Sequence changes in a minibinder for threonine aldolase

The target is threonine aldolase from Hyphomicrobiales, possibly a single domain of it: MIFSSDNWSGAAQFDAYFAGDLWLNLARHANAMAAHLAEGITASKTSRLAWQADTNEVFAILKKDVAAKLRQRGAIFYDWPVPQDLDGSLAPDEGLHRLVTSFATRADDVDLFVSAC

We start from this 64-residue minibinder: QHRYRSIGFKSREEFEQAKREAPPEVREFLERAEAGELTPAQIDENAARVARMVSKAEKRRQQQ

In silico complex, binder last:
Amino acid sequence: MIFSSDNWSGAAQFDAYFAGDLWLNLARHANAMAAHLAEGITASKTSRLAWQADTNEVFAILKKDVAAKLRQRGAIFYDWPVPQDLDGSLAPDEGLHRLVTSFATRADDVDLFVSAC
Amino acid sequence: QHRYRSIGFKSREEFEQAKREAPPEVREFLERAEAGELTPAQIDENAARVARMVSKAEKRRQQQ
């Protein structure tokens, strides 16, 4: 079951909700992996970010053949509707994709993803 | 052992610790994941929601 975190107003509320440091460290890792992924995509030859990464989500503009190759290699990521303010900035062979990292994402997974970009 | 990695944990011990430190809603989610009741997409979306929640709390902590 998914729960809402939108009503939280500070670090003290987080500490009351999660005991110990494990979940904090897991979230820090997820965000570090997203930053690593975003850096790799920015440095890539064929791929770019749609906007800067904020949390554990990375929105990437990938060529369709790159996306297909990544999925063939086992990557799981989501097609995303192109918002109006980006309409016309993508080539016909490009798509917008939502890439999600988590506490389970490994640096090797990120490196493998970026290698195809 | 492999089943715990498929739901995002290094070992059964880490999974049990995650349950102990989680609030009831997250603990219930973890139990459903352990029982095989969730698809990979459901696991990813819930993991992302927890990560976003912690990120928001961490940003507010930095502002204090």
């Amino acid at each position: 079951m998914i729960f809402s975190s939108d009503n939280w107003s500070g670090a003290a509320q987080f500490d009351a909700y999660f005991a110990g440091d494990l979940w904090l460290n897991l979230a820090r890792h997820a965000n570090a992996m997203a930053a690593h992924l975003a850096e790799g995509i920015t440095a890539s030859k064929t791929s770019r970010l749609a906007w800067q990464a904020d949390t554990n989500e990375v929105f990437a503009i990938l060529k369709k053949d790159v996306a297909a190759k990544l999925r063939q290699r086992g990557a799981i990521f989501y097609d995303w509707p192109v918002p109006q303010d980006l309409d016309g900035s993508l080539a016909p062979d490009e798509g917008l994709h939502r890439l999600v990292t988590s506490f389970a994402t490994r640096a090797d997974d990120v490196d493998l993803f970026v290698s195809a970009c | 052992q492999h089943r715990y990695r498929s739901i995002g944990f290094k070992s059964r011990e880490e999974f049990e610790q995650a349950k102990r430190e989680a609030p009831p809603e997250v603990r219930e989610f973890l139990e459903r994941a352990e029982a095989g009741e969730l698809t990979p997409a459901q696991i990813d979306e819930n993991a992302a929601r927890v990560a976003r929640m912690v990120s928001k709390a961490e940003k507010r902590r930095q502002q204090q």

Every structure and binding outcome here is a prediction, with no affinity measurement behind it.

Our first mutant carries F9H, in a binder loop. The model cannot place the starting design reliably, so F9 has no contacts we can trust. The mutant is predicted to bind worse. Its placement is uncertain too, which leaves no structural explanation. The starting design remains the template, the best design so far and the one we build on.

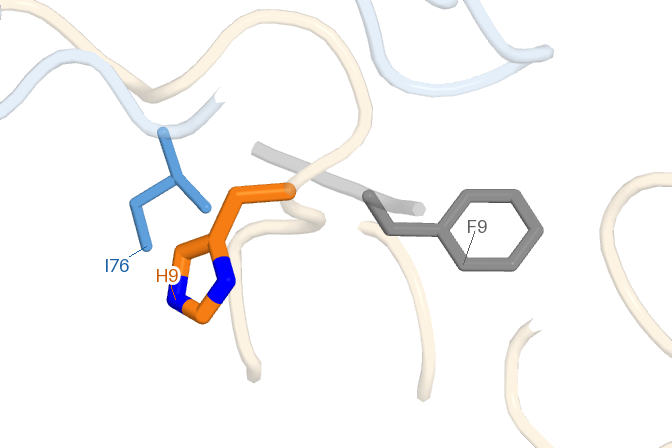
F9H near target I76, with the old binder overlaid on the new pose, the old side chain gray, the new one orange and the target blue. In every panel, a dashed line is a polar contact in that particular model; the text counts only contacts that most of the models share.

Next come D44H and N46Q, both in the binder's fourth helix, where neither old residue has a dependable partner. The pair is predicted to improve binding and enters the template. H44 rests against target V100 and hydrogen-bonds to its backbone, while Q46 makes no lasting contact. Histidine's ring may provide a foothold, though we cannot separate the two replacements.

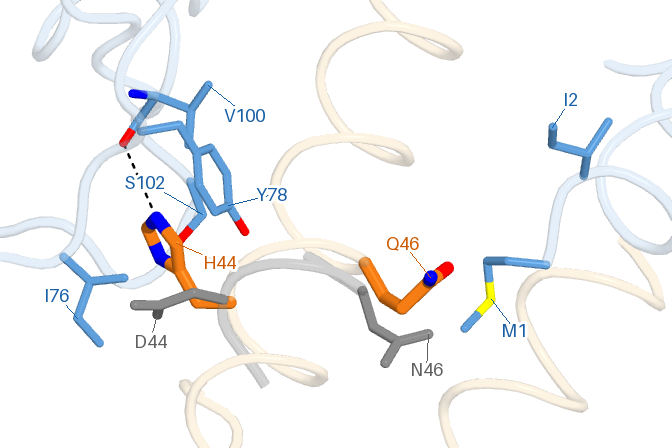
D44H and N46Q, with target residues including I76, Y78, V100 and S102.

In the binder's third helix we try P24E and L30K. The proline lies against target Y17 and the leucine against target W23. This mutant comes out far behind in the prediction, and the model can no longer position it with confidence. Charged side chains probably make poor substitutes for nonpolar ones beside these aromatic rings, although either replacement could be responsible.

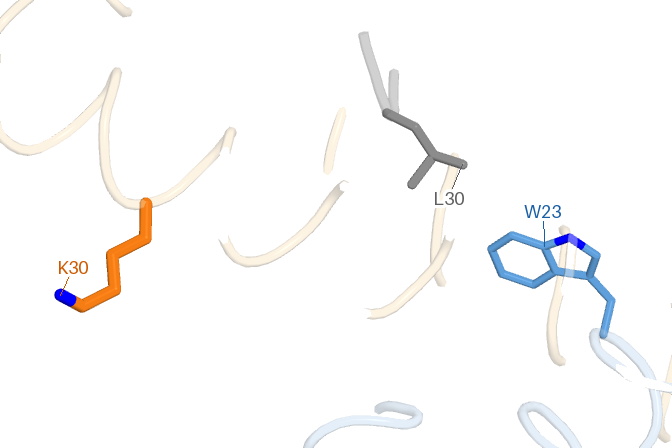
L30K beside target W23, with the mutant overlaid on the template's pose.

Now consider E14Q, in the second helix, with S55T, in the fourth. Binder E14 only grazes target L22, while S55 hydrogen-bonds to target N31 and touches target T55. The modelled interaction gets much stronger, and we keep both replacements. Q14 settles against L22, and the new threonine preserves the bond to N31. A neutral amide may suit the leucine better than a charge does, but neither replacement is tested alone. Notice that the gain comes despite losing binder E21's hydrogen bond to the L22 backbone and binder R52's salt bridge with target E57.

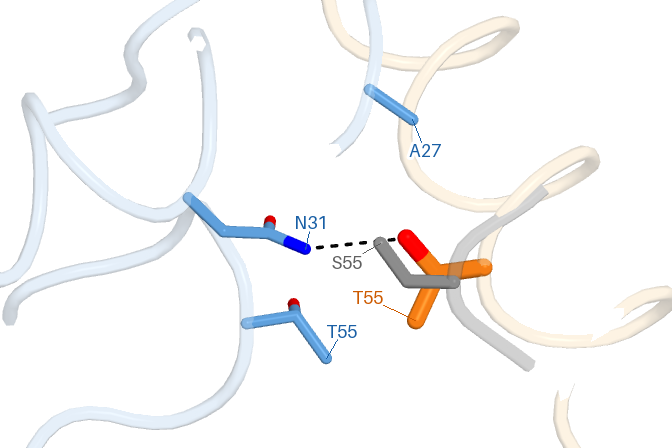
Binder S55T with target A27, N31 and T55.

With A51V, we change a fourth-helix alanine that just reaches target A27, A30 and N56. The mutant is predicted to bind better and becomes the template. Valine fits against all three and also meets target S102, so its extra methyl groups plausibly fill space that alanine leaves open. Elsewhere, binder H44 gains target I76, binder R61 gains target F18, and binder P23 moves from F18 to target Q13.

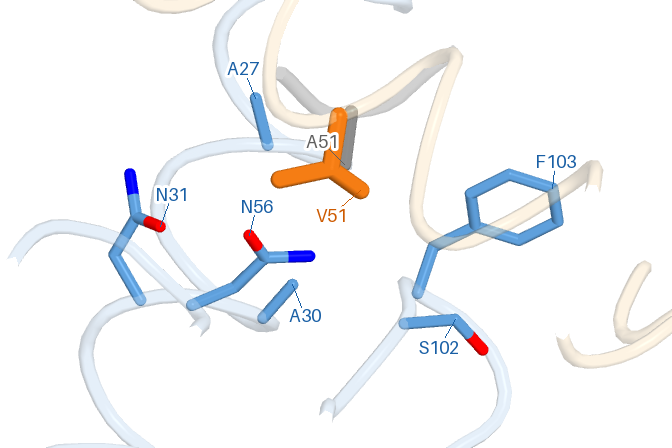
A51V among target A27, A30, N31, N56, S102 and F103.

The next mutant combines E25I and R52L. In the third helix, E25 touches target W8. In the fourth, R52 hydrogen-bonds to target N56 and lies against E57, close to the like charge of target R98. Predicted binding is about the same, so the template stays. I25 meets target Q13, L52 contacts target T55 and E57, and binder K59 gains a hydrogen bond to the backbone of target D54. Lost contacts may be offset by new ones and by less charge repulsion.

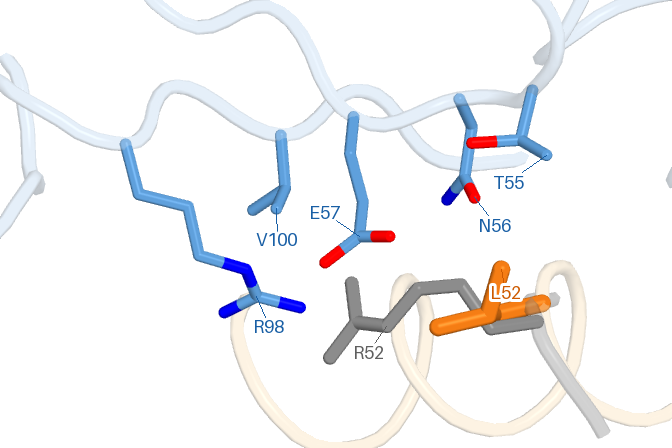
R52L with target T55, N56, E57, R98 and V100.

R61E reverses a charge near the end of the fourth helix, where the arginine leans on target F18. The mutant comes out about level in the prediction and is set aside. E61 has no steady partner, and the binder shifts. Its M53 and A57 leave target F14 and F18, while its F9 reaches target W23 and its E21 forms a hydrogen bond with target A19, backbone to backbone. The rearrangement may compensate for the losses.

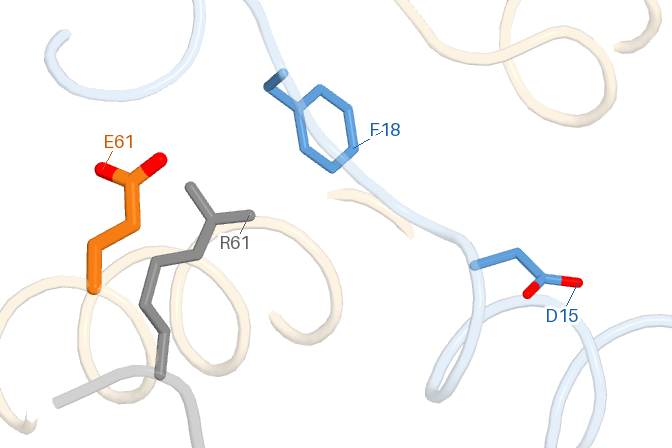
R61E near target D15 and F18.

What about A48G? This fourth-helix alanine touches target V100, and its backbone hydrogen-bonds to target N56. The modelled interaction is essentially unchanged, and we retain alanine. Glycine keeps the hydrogen bond, which needs no side chain, but loses the V100 contact, and binder H44 no longer rests against V100 either. The backbone bond may matter more here than the methyl group.

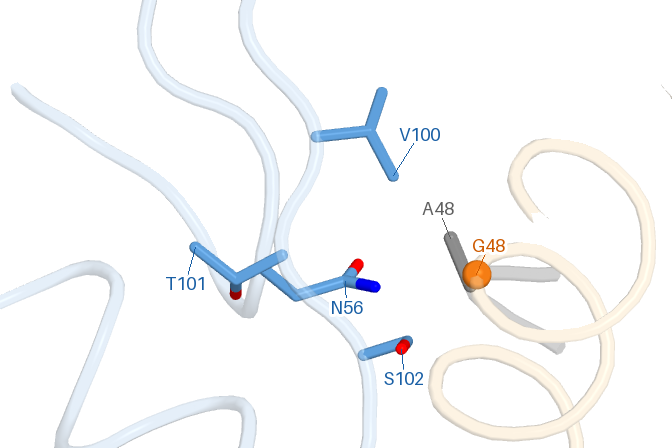
A48G with target N56, V100, T101 and S102.

In the second helix, E21Y replaces a glutamate that skims target Y17, G20, L22 and W23. By the model, this mutant is about as likely to bind as the template, which stands. Tyrosine itself only brushes target Y17, F18 and W23, while a few contacts elsewhere come and go. An aromatic ring apparently adds little unless it sits closely against its neighbors.

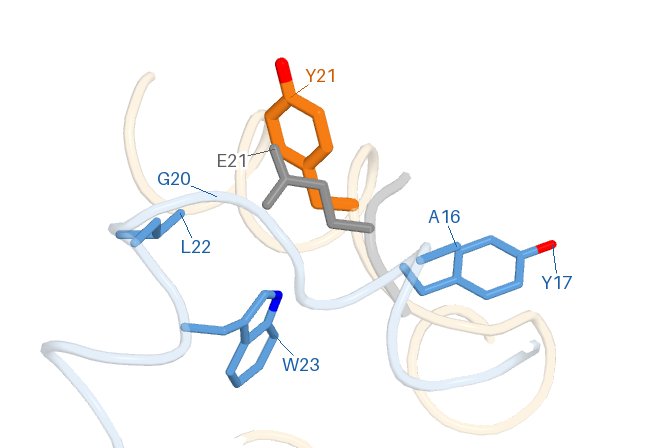
E21Y near target A16, Y17, G20, L22 and W23.

Back in the fourth helix, we pair A41E with R52N. Binder A41 touches target I76, and R52 has its bond to target N56 and its contact with E57. The prediction hardly moves, and neither replacement is kept. E41 still touches I76 and N52 still bonds to N56, which may explain the tolerance. Binder V51 meanwhile trades target N56 and S102 for F103.

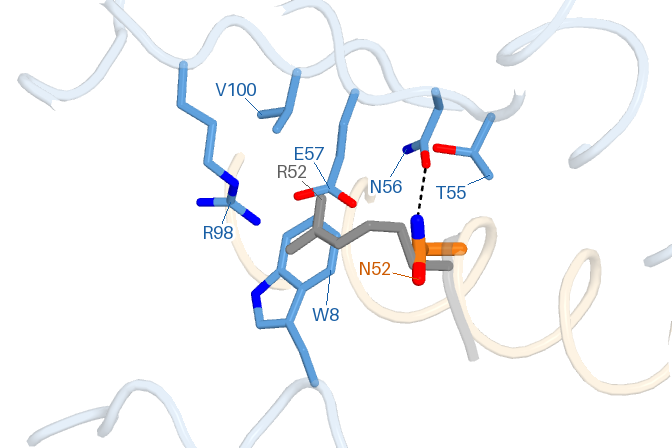
R52N with target W8, T55, N56, E57, R98 and V100.

E21K and A41G revisit the glutamate that skims the target around Y17 and W23, and the alanine beside target I76. The mutant is predicted to bind about equally well, leaving the template in place. K21 makes only glancing contact with Y17 and W23, as does G41 with target I76 and Y78. Given the earlier mutants, neither position seems to demand a particular side chain.

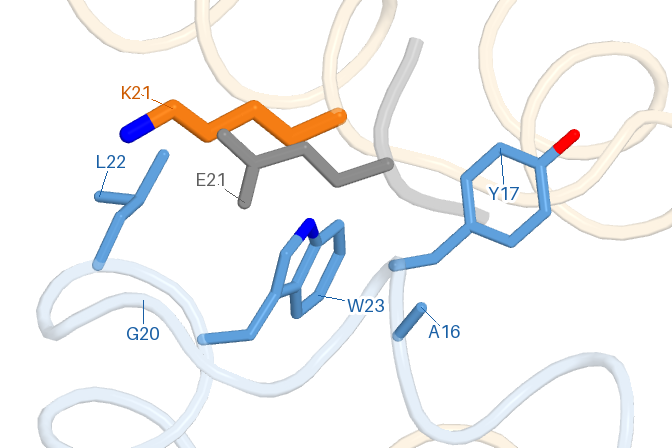
E21K near target A16, Y17, G20, L22 and W23.

Now we combine A22F with R52L. Binder A22 sits in a loop against target W23, and R52 engages target N56 and E57. The pair is predicted to impair binding. F22 reaches target F14, F18 and W23, and L52 again meets target T55 and E57. Around W23, binder L30 loses contact as F9 and V51 gain it. Because R52L is tolerated alongside E25I, we may suspect that the bulky phenylalanine disturbs the fit around the tryptophan, though no mutant isolates it.

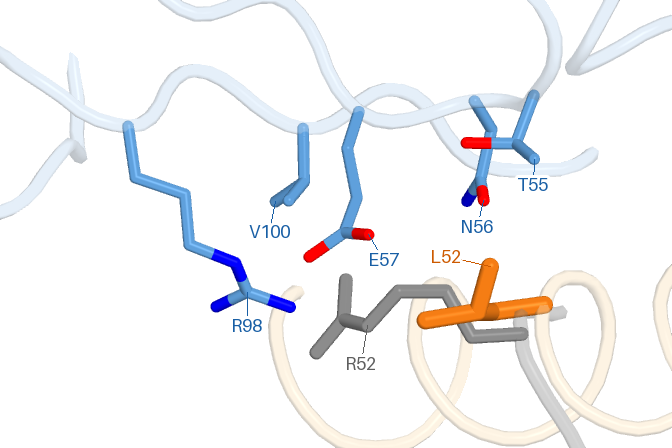
R52L in this mutant, beside target T55, N56, E57, R98 and V100.

Then comes A48G with E58V, both in the fourth helix. A48 contacts target N56 and V100, while E58 lies against target L24 and forms a salt bridge with target R28. The modelled interaction is about as strong as before, and the template is unchanged. G48 keeps its backbone bond, and V58 keeps L24 without the salt bridge. Since A48G alone is also neutral, that charge pair looks dispensable.

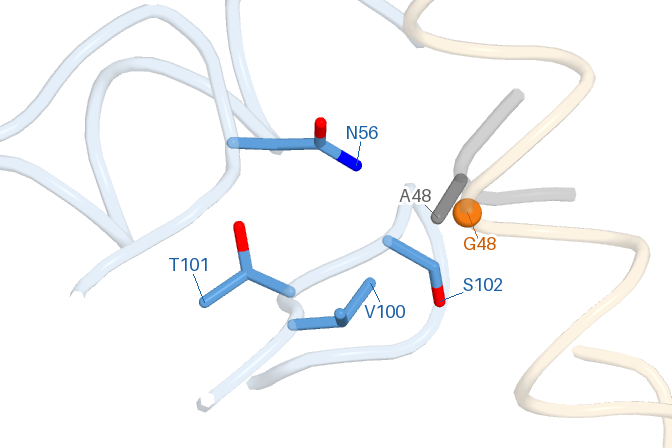
A48G in this mutant, beside target N56, V100, T101 and S102.

A22Q changes only the binder's loop alanine that rests on target W23. By the model, this mutant is far less likely to bind. It has no reliable placement, so we cannot inspect its contacts. Taken with the phenylalanine mutant, it suggests that space here is tight, and a polar amide may be especially costly to bury against the tryptophan.

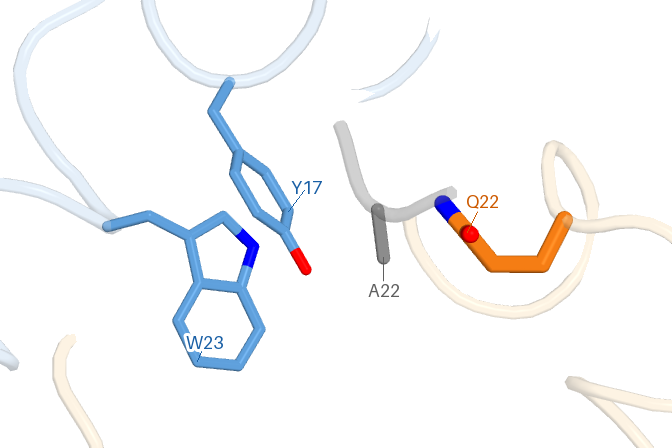
A22Q near target Y17 and W23, with the mutant overlaid on the template's pose.

Q14W and R60F put aromatic rings in the second and fourth helices. Binder Q14 lies against target L22, whereas R60 has no regular partner. The mutant comes out behind in the prediction. F60 finds target F14, but W14 holds no steady contact, and binder Q17 also leaves L22, although E21 moves onto it. Losing both glutamine contacts may outweigh the new aromatic pairing, but the two replacements' effects remain entangled.

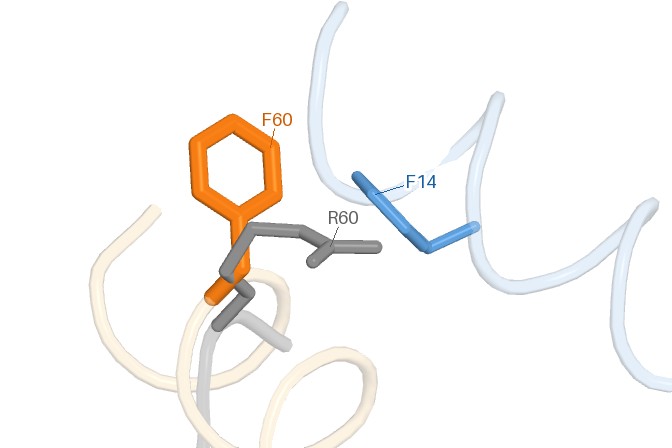
R60F beside target F14, with the old binder overlaid on the new pose.

We turn to A18W and E25V. In the second helix, A18 nestles against target W23 and hydrogen-bonds to it through the binder backbone, while E25 touches target W8. The modelled interaction gets much weaker. W18 contacts target L22, W23 and L26, but that hydrogen bond is gone and V25 has no stable partner. The binder shifts, and its Q14 and Q17 both leave L22. Crowding by the large ring is a plausible cause, though E25V may contribute.

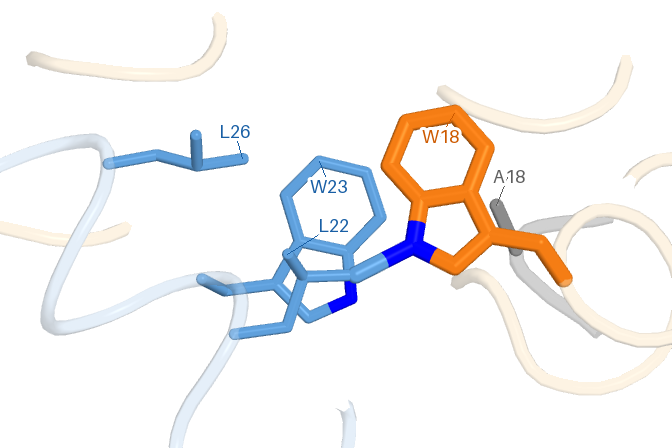
A18W with target L22, W23 and L26, the old binder overlaid on the new pose.

The best design overall carries E14Q, D44H, N46Q, A51V and S55T. It is predicted to bind far better than the start, and the model is confident of its interface.

Its sequence is: QHRYRSIGFKSREQFEQAKREAPPEVREFLERAEAGELTPAQIHEQAARVVRMVTKAEKRRQQQ

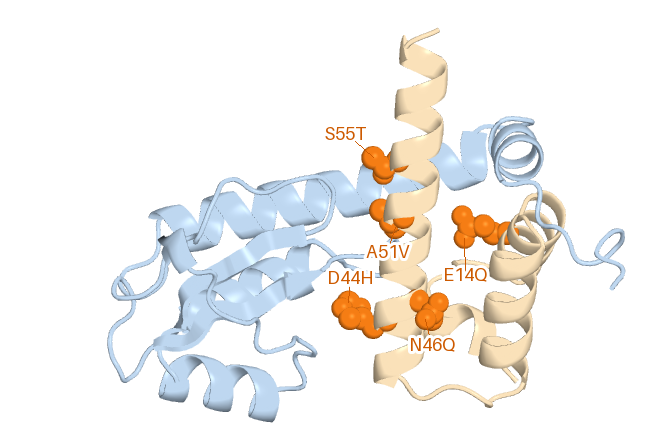
The whole final complex, with the target pale blue, the binder pale orange and the side chains that differ from the start as orange spheres.

So what does this target want? The predictions favor a close nonpolar fit around target W23, supplied by small alanines at binder positions 18 and 22 together with V26, L30, V50 and V54. They favor valine over alanine at binder position 51, against target A27 and A30, the one gain traced to a single replacement. With less certainty, since each arrives in a pair, they favor binder Q14 against target L22, H44 bonding to the backbone of target V100, and binder T55 bonding to target N31.

Binder positions 21, 41, 48, 52, 58 and 61 appear to tolerate change without predicted benefit. What the predictions suggest avoiding is bulk at binder positions 14, 18 and 22, a longer polar side chain at 22, and the pairing of charges at 24 and 30, where nonpolar residues meet the target's aromatic rings.